A nanobody against the strand surface of a Flavobacterium lipid A phosphoethanolamine transferase

The target is a lipid A phosphoethanolamine transferase sequence from an unclassified Flavobacterium, possibly one domain of the protein. Its site poses a mixed chemical problem. Neighbouring strands present nonpolar and aromatic side chains such as Phe14, Leu40, Leu42 and Trp49, yet the acids Glu38 and Glu72 lie among them. A binder must cover the greasy surface without leaving charges poorly matched. Everything below is computed, not measured: a model predicts each interface, and its scores supply the binding changes.

The target sequence is: MALILIIYRRYLWFSSLEYQSSFAGSNNRNTINTTLYENLLLRYFGKNWIGADIAFRYNATLDGFQNNSYLEFGRKFTPNNMFYIHPSVAFGGQKAYNYGIEVGILTLF

The starting nanobody sequence is: QVQLQESGGGLVQAGGSLRLSCAASGRTFNVDIMGWFRQAPGKEREFVAAVFVKSGSTYNADSVKGRFTISRDNAKNTVSLQMNSLKPEDTAVYYCAALVRHPGLIAPIEYWGQGTQVTVSS

In silico complex, binder last:
């Protein structure tokens, strides 16, 4: 279920609840059975934005949480090119990492 | 990689109706939100209405609630805006937009159409 609450001036707030389930094929051993609750908030300043996201993920196969939170800063240089940086932290008993940072350029063709 | 083409704009008298359409093409399977924005001369672009592709839930700006209805035709990848009880202040260029979540970003990727003129005469 996806829920959007507000597009107001320079803000975007999005909240969602999603269940993902797959049968791993007999060969793949990847069983997906997760519930995800996510909230994100963005604020735009011209071609720039800052955002925050927090996601709570319960993995039923591992019987544990794989949560994370992101901050994001970005800037559009052209309609098709943007720079971003988003540090993150993971938390929960079944987390896959402790913290990370990604910096990059995204180009749309 | 989403291309948007608007149609249905034109001149209409106050109190009349128009139906705008937006056809999406390209890699449309990842589109999360489609919607309409408008920009009157000398004003900032403002939100009009949006639909969530997966759930079908809709959201309208307060200024158009009860008069405008957004709908989506899943089979044709089109979004429509039915505009009723039109007022001179609805005069603007209307833009179709599509929002796509990219796995590596919090901010969605925005695709925009070229716009279609709606003029409401008194």
């Amino acid at each position: 279920m996806a829920l959007i609450l507000i597009i107001y001036r320079r803000y975007l707030w999005f909240s969602s609840l999603e269940y993902q389930s797959s049968f791993a094929g007999s060969n793949n051993r990847n069983t997906i059975n997760t519930t995800l609750y996510e909230n994100l908030l963005l604020r735009y300043f011209g071609k720039n934005w800052i955002g925050a996201d927090i996601a709570f993920r319960y993995n039923a196969t591992l019987d544990g949480f794989q949560n994370n939170s992101y901050l994001e800063f970005g800037r559009k240089f052209t309609p098709n090119n943007m720079f971003y940086i988003h540090p993150s932290v993971a938390f929960g008993g079944q987390k896959a990492y402790n913290y990370g940072i990604e910096v990059g350029i995204l180009t749309l063709f | 990689q989403v291309q948007l083409q608007e149609s249905g704009g034109g001149l209409v008298q106050a109190g009349g109706s128009l139906r705008l359409s937006c056809a999406a093409s390209g890699r449309t399977f990842n589109v999360d939100i489609m919607g309409w924005f408008r920009q009157a001369p000398g004003k900032e672009r403002e939100f009009v209405a949006a639909v969530f592709v997966k759930s079908g839930s809709t959201y309208n700006a307060d200024s158009v609630k009860g008069r405008f209805t957004i709908s989506r035709d899943n089979a044709k990848n089109t979004v429509s805006l039915q505009m009723n009880s039109l007022k001179p202040e609805d005069t603007a260029v209307y833009y179709c937009a599509a929002l796509v979540r990219h796995p590596g970003l919090i901010a969605p990727i925005e695709y925009w159409g070229q716009g279609t003129q709606v003029t409401v005469s008194s």

Residues are numbered sequentially along each chain, not by an antibody scheme. In the starting model, the binder's third CDR loop does most of the work. Its Ile106 sits among target residues Leu40, Leu42, Ala52, Asp53, Tyr70 and Glu72, while Arg101 forms a salt bridge with Glu38. Phe52, in the second CDR loop, rests against Phe14. Each variant below is compared with the working design, which changes only when a variant replaces it.

The first variant carries two substitutions in the third CDR loop, leucine 99 to phenylalanine and glutamate 110 to valine. It scores level with the starting design, which remains the working design. Leu99 has no steady partner on the target, whereas Phe99 reaches Leu12. Glu110 makes only slight contact with Tyr44 and Lys76, and Val110 makes none that lasts. The modest exchange of contacts is in keeping with an unchanged score.

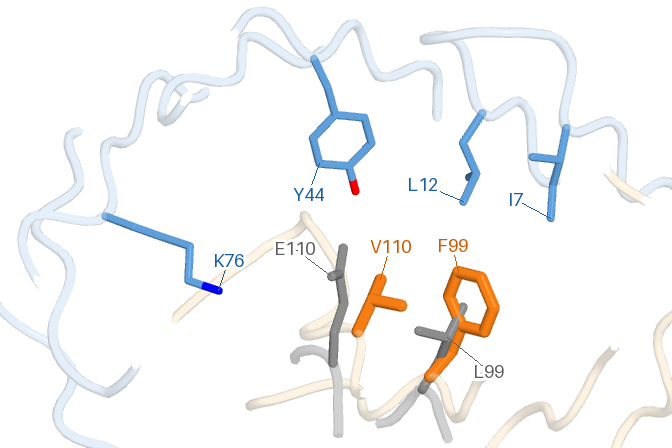
Binder substitutions L99F and E110V, with the old side chains in gray, the new ones in orange, and target residues Ile7, Leu12, Tyr44 and Lys76 in blue. These views use one predicted model apiece and draw its polar contacts as dashes; a bond that most other predictions lack is treated as absent in the text.

The next variant changes glycine 104 to lysine and leucine 105 to histidine, adjacent positions in the third CDR loop. It ranks far worse, and the working design stands. In that design Gly104 makes a backbone hydrogen bond to His86, and Leu105 lies against Glu72, Tyr84 and Leu106. The model gives no reliable placement for either new residue, so their contacts cannot be read. A long charged chain and a more polar ring may simply fit poorly where glycine and leucine sat.

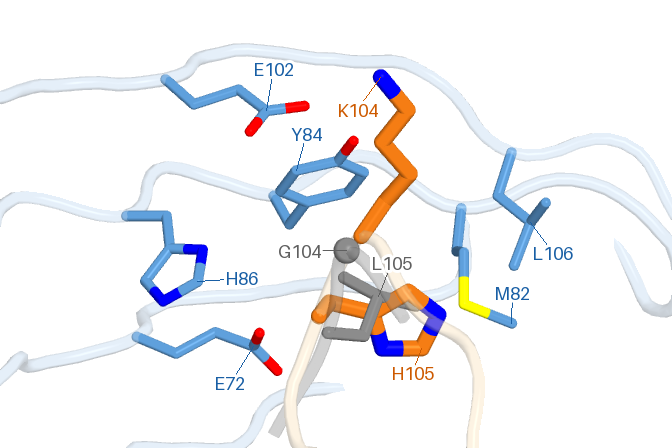
Binder substitutions G104K and L105H, shown with target residues Glu72, Met82, Tyr84, His86, Glu102 and Leu106.

Further along the same loop, alanine 107 becomes leucine and proline 108 becomes phenylalanine. This variant scores above the starting design and becomes the working design. Leu107 keeps Ala107's contact with Trp49 and its backbone hydrogen bond to Glu72, but gives up Leu42. Pro108 had only grazed the target; Phe108 covers Leu12, Phe14, Leu40 and Leu42, and its backbone hydrogen-bonds to Tyr44. Elsewhere, Arg101 adds a salt bridge with Asp53, Tyr59 meets Leu5, and Leu105 meets His86. The large aromatic ring probably suits this nonpolar patch, although the pair was changed together.

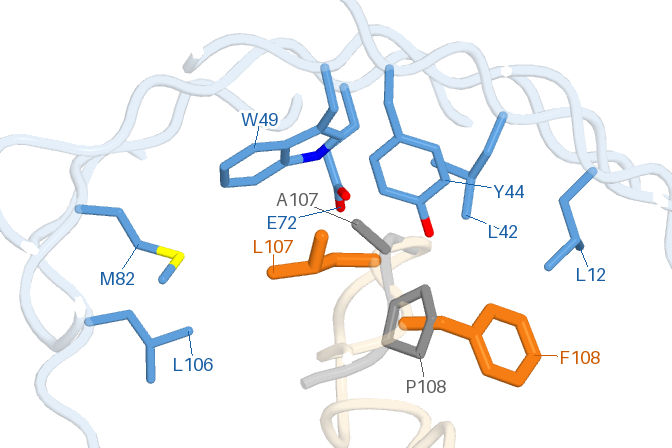
Binder substitutions A107L and P108F, shown with target residues Leu12, Leu42, Tyr44, Trp49, Glu72, Met82 and Leu106.

Glycine 104 to valine is next combined with isoleucine 106 to leucine. The variant scores far below the working design and is set aside. Val104 touches Glu72 and His86 only lightly, much as Gly104 touched His86. Leu106 keeps the backbone hydrogen bond to Glu72 and most of Ile106's neighbours, losing Leu42. Away from these positions, Gln1 loses hydrogen bonds to Asn80 and Phe109, and Leu105 leaves His86. These losses look small beside the size of the drop, so the contacts explain it only in part.

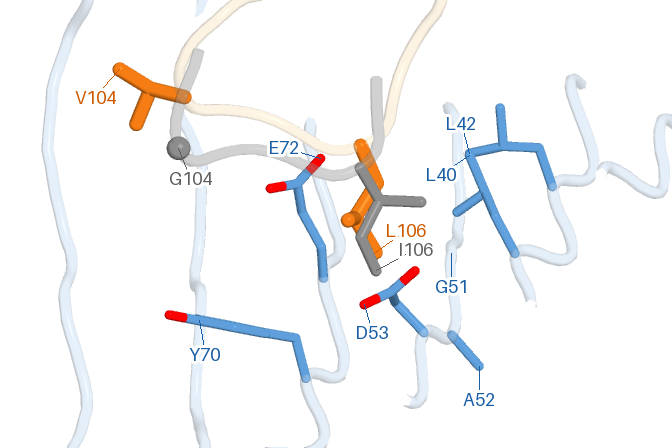
Binder substitutions G104V and I106L, shown with target residues Leu40, Leu42, Gly51, Ala52, Asp53, Tyr70 and Glu72.

Another variant pairs tyrosine 59 to asparagine, at the end of the second CDR loop, with arginine 101 to threonine in the third. It ranks worse, so the working design is unchanged. Tyr59 rests on Leu5; Asn59 instead hydrogen-bonds through its side chain to the backbone of Ala2. Arg101 has salt bridges with Glu38 and Asp53, and Thr101 has no steady contact at all. New contacts from Glu44 to Tyr8, Leu99 to Leu5 and Trp112 to Ile7 do not make up the difference. Leaving two target acids without their positive partner is a likely cost.

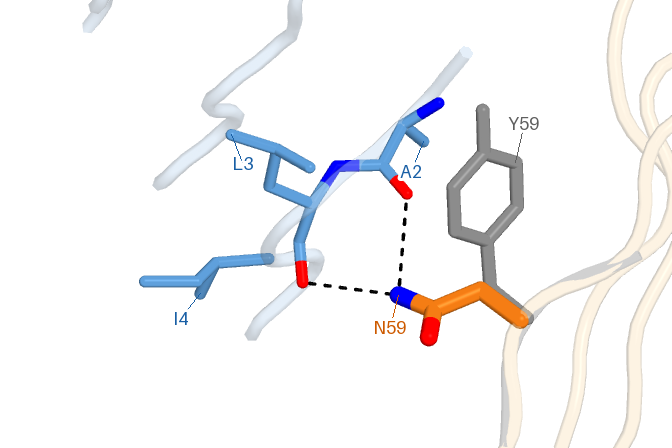
Binder substitution Y59N, with the old binder laid onto the new pose and target residues Ala2, Leu3 and Ile4 shown.

Phenylalanine 52 to proline, in the second CDR loop, is then tried with leucine 105 to threonine. This variant also scores below the working design, which is retained. Pro52 keeps Phe52's contacts with Ala2 and Leu5 but loses Phe14. Thr105 stays beside Glu72 and Tyr84, trading His86 for Leu106. Gln1 also loses its hydrogen bonds to Asn80 and Phe109, and Ile106 its contact with Asp53. Threonine offers less nonpolar surface than leucine, which may contribute, but the two substitutions are not separated.

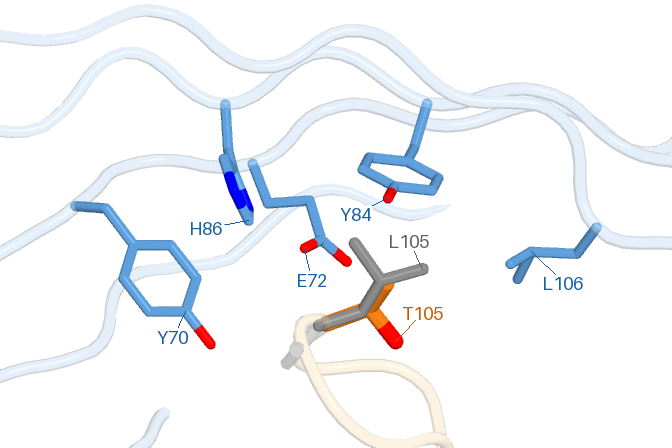
Binder substitution L105T, shown with target residues Tyr70, Glu72, Tyr84, His86 and Leu106.

In the third CDR loop, glycine 104 becomes proline and phenylalanine 108 becomes glutamate. The pair is expected to hurt: it ranks worse, and the working design stays. Pro104 gains contact with Tyr84. Glu108 is modelled against the same Leu12, Phe14, Leu40 and Leu42 as Phe108, and keeps the backbone hydrogen bond to Tyr44. Arg101, however, loses its salt bridge with Asp53. A contact list does not show how well the chemistry matches, and a negative charge among nonpolar side chains is a plausible penalty here.

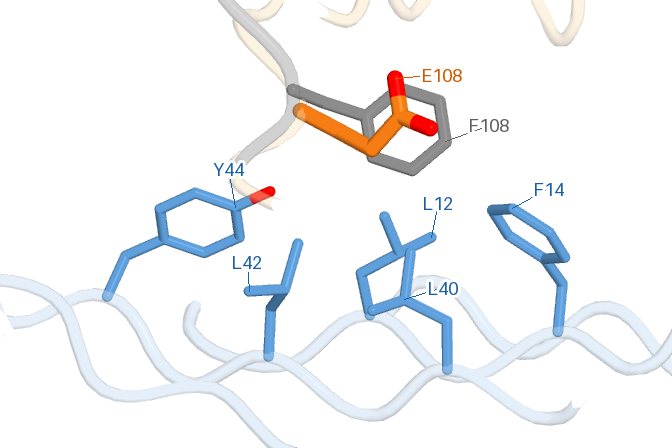
Binder substitution F108E, shown with target residues Leu12, Phe14, Leu40, Leu42 and Tyr44.

Two changes in the second CDR loop follow, phenylalanine 52 to leucine and lysine 54 to serine. Together they rank better and are carried into the working design. Phe52 touches Ala2, Leu5 and Phe14, while Leu52 keeps only Ala2. Neither Lys54 nor Ser54 has a steady partner. At a distance, Glu110 gains a salt bridge with Arg10. With fewer direct contacts at position 52 and none at 54, the local picture does not account for the improvement.

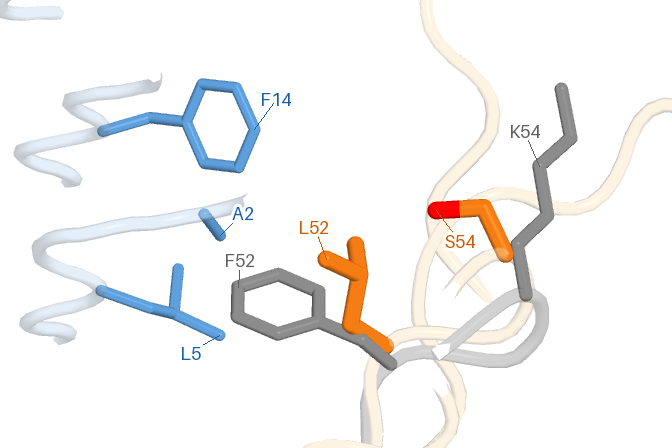
Binder substitutions F52L and K54S, shown with target residues Ala2, Leu5 and Phe14.

Histidine 102 to phenylalanine now accompanies glutamate 110 to valine, both in the third CDR loop. The variant scores above its predecessor and becomes the working design. His102 rests on Leu106, and Phe102 reaches Leu108 as well. Val110 gives up Glu110's salt bridge with Arg10 and its contact with Tyr44, and meets Ile7 instead. Arg27 also comes against Phe109, Ile33 against Phe14 and Phe37 against Leu5. Both new side chains are more nonpolar and face nonpolar neighbours, a reasonable but unproven explanation for the gain.

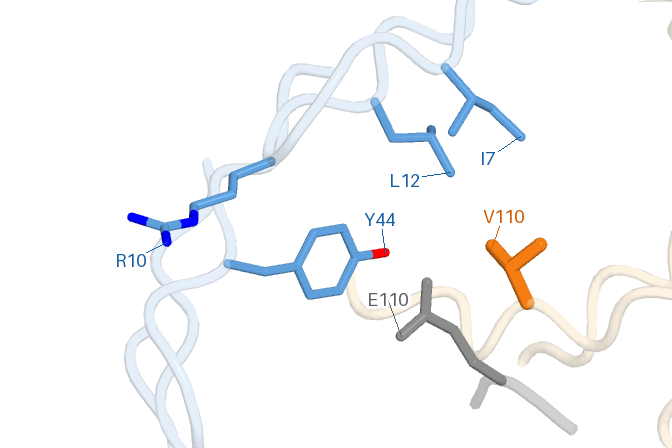
Binder substitution E110V, shown with target residues Ile7, Arg10, Leu12 and Tyr44.

The following variant replaces leucine 105 with methionine and isoleucine 106 with asparagine. It scores far below the working design and is not kept. Met105 holds Glu72 and Tyr84 and adds Leu106. Asn106 loses Leu42, Ala52, Asp53 and Leu71, while its side chain gains hydrogen bonds to Tyr70 and to the backbone of Gly51; the backbone bond to Glu72 survives. Ser55, Ser57 and Tyr59 all lose hydrogen bonds to Glu18. New polar contacts may not repay the nonpolar cover that isoleucine gave.

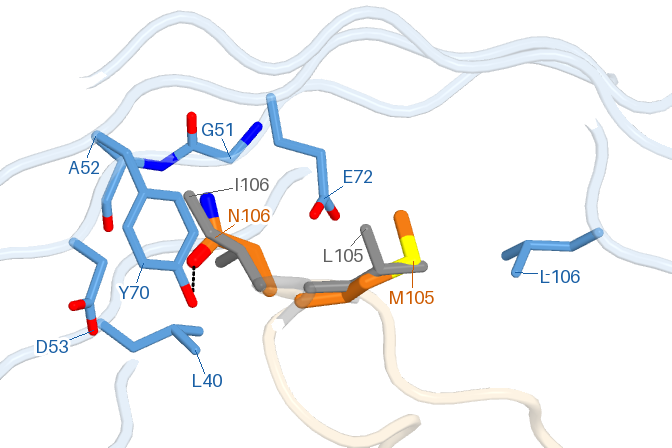
Binder substitutions L105M and I106N, shown with target residues Leu40, Gly51, Ala52, Asp53, Tyr70, Glu72 and Leu106.

Arginine 27 to phenylalanine, in the first CDR loop, comes with leucine 107 to asparagine in the third. The variant ranks far worse, leaving the working design as it was. The Arg27 side chain hydrogen-bonds to the backbone of Phe109 and lies against that residue; Phe27 has no steady contact. Asn107 keeps Trp49 and the backbone hydrogen bond to Glu72, and adds a hydrogen bond to Tyr44. The loss of Arg27's anchor may matter, as may a polar group beside Trp49, but the pair cannot be divided.

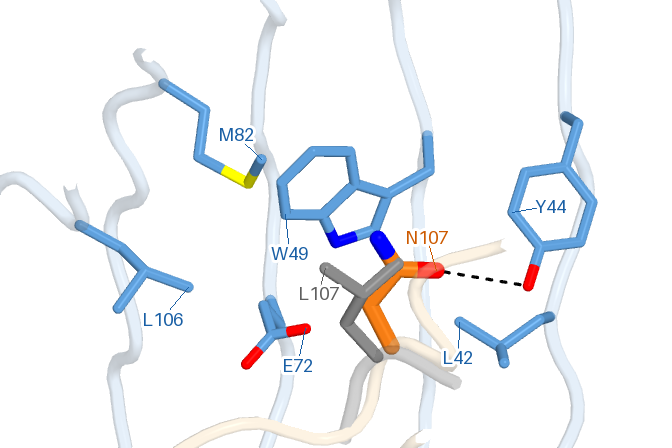
Binder substitution L107N, shown with target residues Leu42, Tyr44, Trp49, Glu72, Met82 and Leu106.

Isoleucine 33 to threonine, in the first CDR loop, is joined to leucine 52 to tryptophan in the second. The result ranks far worse, and the working design remains. Ile33 sits on Phe14, while Thr33 only brushes Leu5. Leu52 now lies against Leu3 and Glu18; Trp52 moves to Ala2 and Phe14. Ser55 and Ser57 lose their hydrogen bonds to Glu18, and Tyr59 leaves Met1. The much larger tryptophan may disturb its surroundings, though the weaker threonine contact could also contribute.

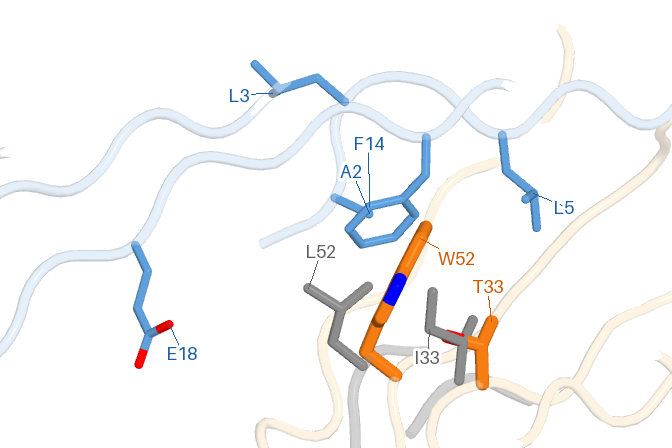
Binder substitutions I33T and L52W, shown with target residues Ala2, Leu3, Leu5, Phe14 and Glu18.

Arginine 101 to phenylalanine and leucine 107 to isoleucine make up the next pair, both in the third CDR loop. The variant is expected to hurt badly, scoring far below the working design, which is kept. Phe101 swaps the salt bridges with Glu38 and Asp53 for contact with Phe14. Ile107 retains Trp49 and the backbone hydrogen bond to Glu72, and adds Tyr44 and Met82. Since position 107 gains contacts, the lost charge pairing at 101 is the likelier problem, without being proven.

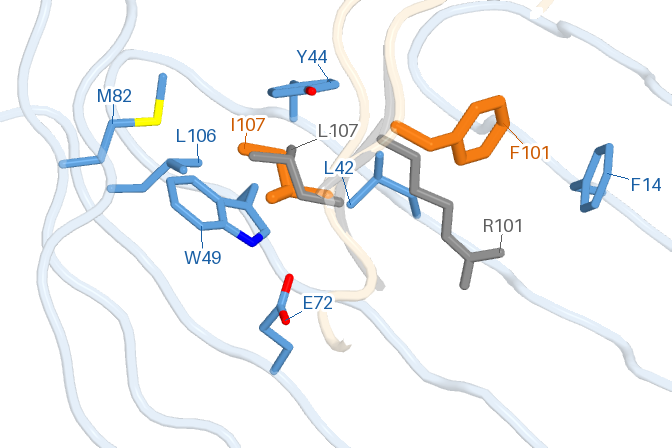
Binder substitutions R101F and L107I, shown with target residues Phe14, Leu42, Tyr44, Trp49, Glu72, Met82 and Leu106.

In the same loop, glycine 104 changes to alanine and leucine 107 to glutamate. This variant ranks far worse, so nothing is carried forward. The working design has Gly104's backbone hydrogen bond to His86 and Leu107's contact with Trp49. The model cannot place the new residues with confidence, so no contact can be credited to them. Putting a negative charge where a nonpolar side chain met Trp49 is one plausible cause.

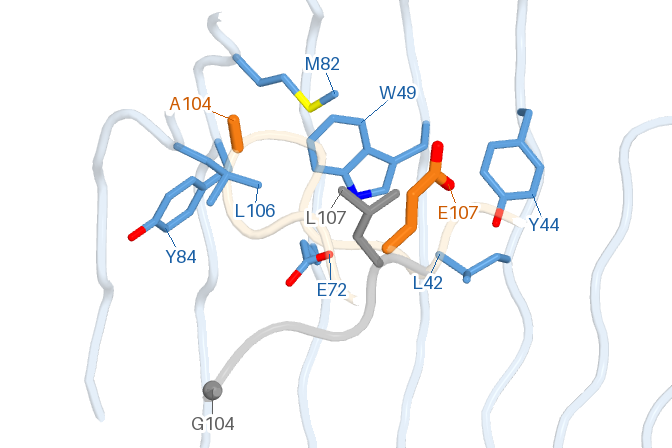
Binder substitutions G104A and L107E, with the variant laid onto the earlier design's pose and target residues Leu42, Tyr44, Trp49, Glu72, Met82, Tyr84 and Leu106 shown.

Phenylalanine 102 to proline is paired with isoleucine 106 to threonine. The score is essentially unchanged, and the working design stays in place. Pro102 keeps Leu106 but loses Leu108. Thr106 retains only Leu40, Asp53 and Glu72 of Ile106's wider set, yet it keeps the backbone hydrogen bond to Glu72 and adds one from its side chain to the same residue. Threonine is small and still partly nonpolar, so the extra hydrogen bond may offset the lost cover.

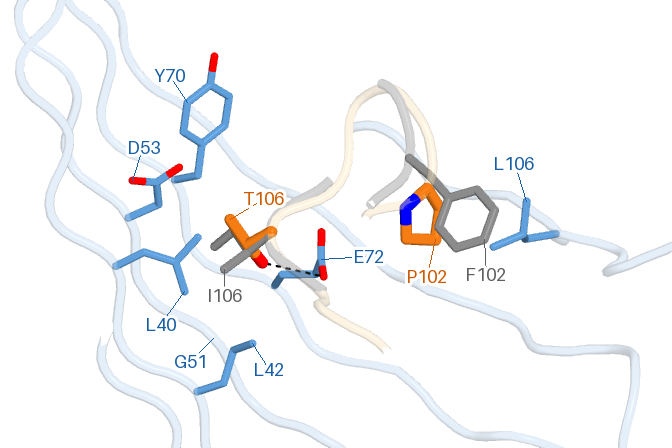
Binder substitutions F102P and I106T, shown with target residues Leu40, Leu42, Gly51, Asp53, Tyr70, Glu72 and Leu106.

In the second CDR loop, leucine 52 becomes methionine and serine 55 becomes asparagine. This variant ranks level with the working design, which does not change. Met52 leaves Leu3 and Glu18 for Phe14. Asn55 makes only faint contact with Met1 and Glu18 in place of Ser55's hydrogen bond to Glu18, and Ser57 loses its own bond to that acid. Methionine is flexible and nonpolar, which may help it find another greasy neighbour.

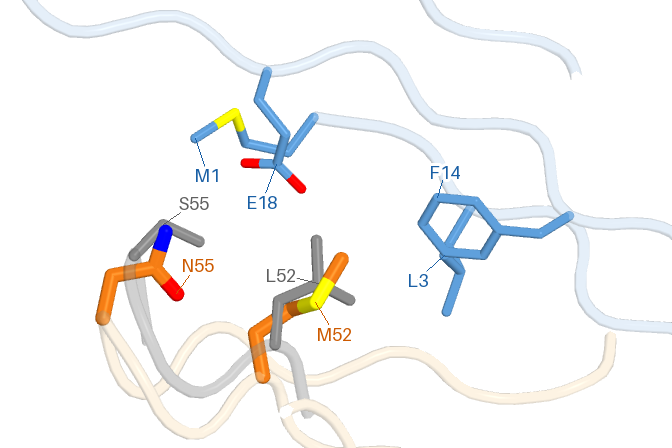
Binder substitutions L52M and S55N, shown with target residues Met1, Leu3, Phe14 and Glu18.

Leucine 52 to glycine is tested with leucine 107 to methionine. The variant scores far below the working design and is dropped. Gly52 has no steady contact, whereas Leu52 meets Leu3 and Glu18. Met107 keeps Trp49 and the backbone hydrogen bond to Glu72, and adds Met82. Ser55 also loses its hydrogen bond to Glu18. Removing the side chain at 52 leaves nothing to cover the target there, a likely part of the loss.

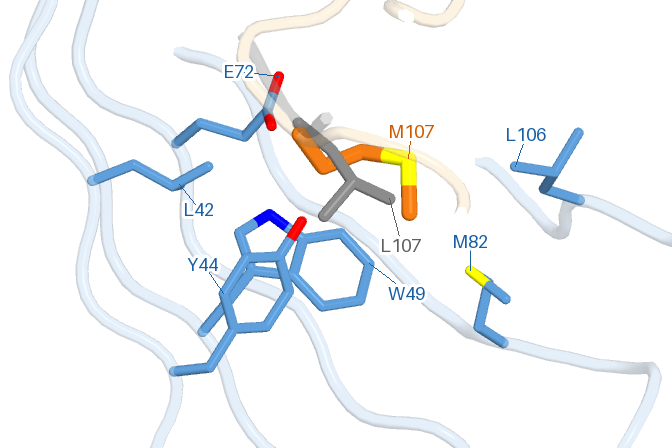
Binder substitution L107M, shown with target residues Leu42, Tyr44, Trp49, Glu72, Met82 and Leu106.

Leucine 52 to tyrosine then accompanies valine 110 to isoleucine. It too ranks far worse, and the working design holds. Tyr52 shifts from Leu3 and Glu18 to Ala2 and Phe14. Ile110 keeps Ile7 and gains Leu12 and Tyr44. Ser55, Ser57 and Tyr59 lose their hydrogen bonds to Glu18. A bulky aromatic ring at 52 may fit this setting poorly, since position 110 shows no lost contact.

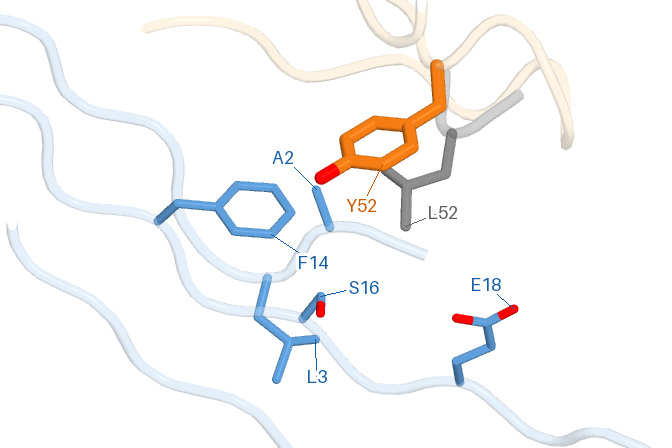
Binder substitution L52Y, shown with target residues Ala2, Leu3, Phe14, Ser16 and Glu18.

Phenylalanine 102 to isoleucine is combined with glycine 104 to serine. The variant scores far below the working design, which is left unchanged. Ile102 keeps Leu106 but not Leu108, and Ser104 preserves the backbone hydrogen bond to His86. Phe37 and Phe47 leave Leu5, and Glu44 leaves Tyr8, while Ile33 gains Leu5 and Phe47 gains Ile7. Pro102 also lost Leu108 without a fall in rank, so the contacts do not explain this large drop.

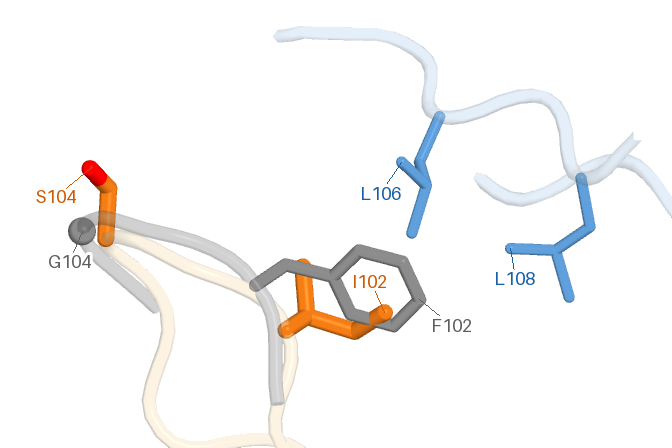
Binder substitutions F102I and G104S, shown with target residues Leu106 and Leu108.

The best design overall is therefore the one that took in phenylalanine 102 and valine 110. It also carries leucine 52, serine 54, leucine 107 and phenylalanine 108. It ranks far better than the starting nanobody, and its predicted interface is a confident one.

The final nanobody sequence is: QVQLQESGGGLVQAGGSLRLSCAASGRTFNVDIMGWFRQAPGKEREFVAAVLVSSGSTYNADSVKGRFTISRDNAKNTVSLQMNSLKPEDTAVYYCAALVRFPGLILFIVYWGQGTQVTVSS

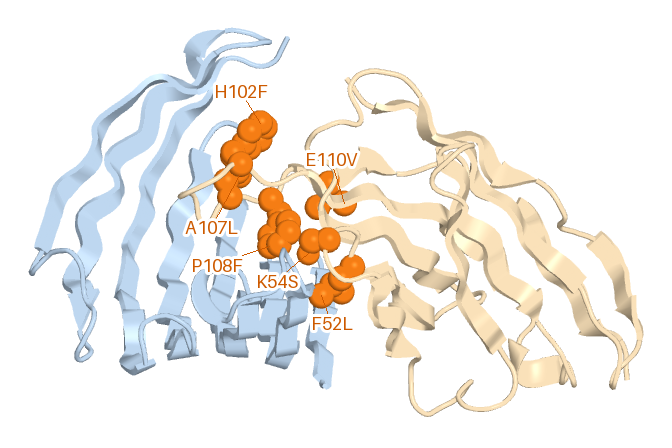
The whole final complex, with the target in pale blue, the binder in pale orange, and the side chains that differ from the start as orange spheres.

What the predictions favor is a mostly nonpolar third CDR loop with one well-placed positive charge. Phe108 is its broadest new contact, covering Leu12, Phe14, Leu40 and Leu42, and an acid there is disfavored. Arg101 answers Glu38 and Asp53; both variants that remove it fall, though each carries a second change. Ile106 fills the space around Leu40, Leu42, Ala52 and Tyr70. Threonine with a side-chain hydrogen bond to Glu72 is tolerated there in one pairing, while leucine and asparagine appear only in variants that rank far worse.

Position 104 favors glycine: lysine, valine, proline, alanine and serine all accompany lower scores, never alone. Leucine is the best-supported choice at 105 and 107, with the same reservation, because added contacts from methionine or isoleucine do not bring better ranks. At 102, phenylalanine belongs to a favorable pair, but proline can hold level in another. Valine at 110 gives a nonpolar contact with Ile7, though its benefit is not isolated.

In the second CDR loop, position 52 favors a medium-sized, flexible nonpolar side chain. Leucine serves, methionine is tolerated, and tryptophan, tyrosine and glycine all coincide with large drops. Hydrogen bonds to Glu18 from Ser55, Ser57 and Tyr59 belong to the best model, but losing the two serine bonds does not always lower the score. In the first loop, Arg27 and Ile33 are best kept, on the evidence of one paired variant each. The main things to avoid are acids against the nonpolar patch, loss of the arginine facing Glu38 and Asp53, and side chains added at glycine 104. Extra contacts alone are a poor guide: their chemistry has to suit the surface they meet.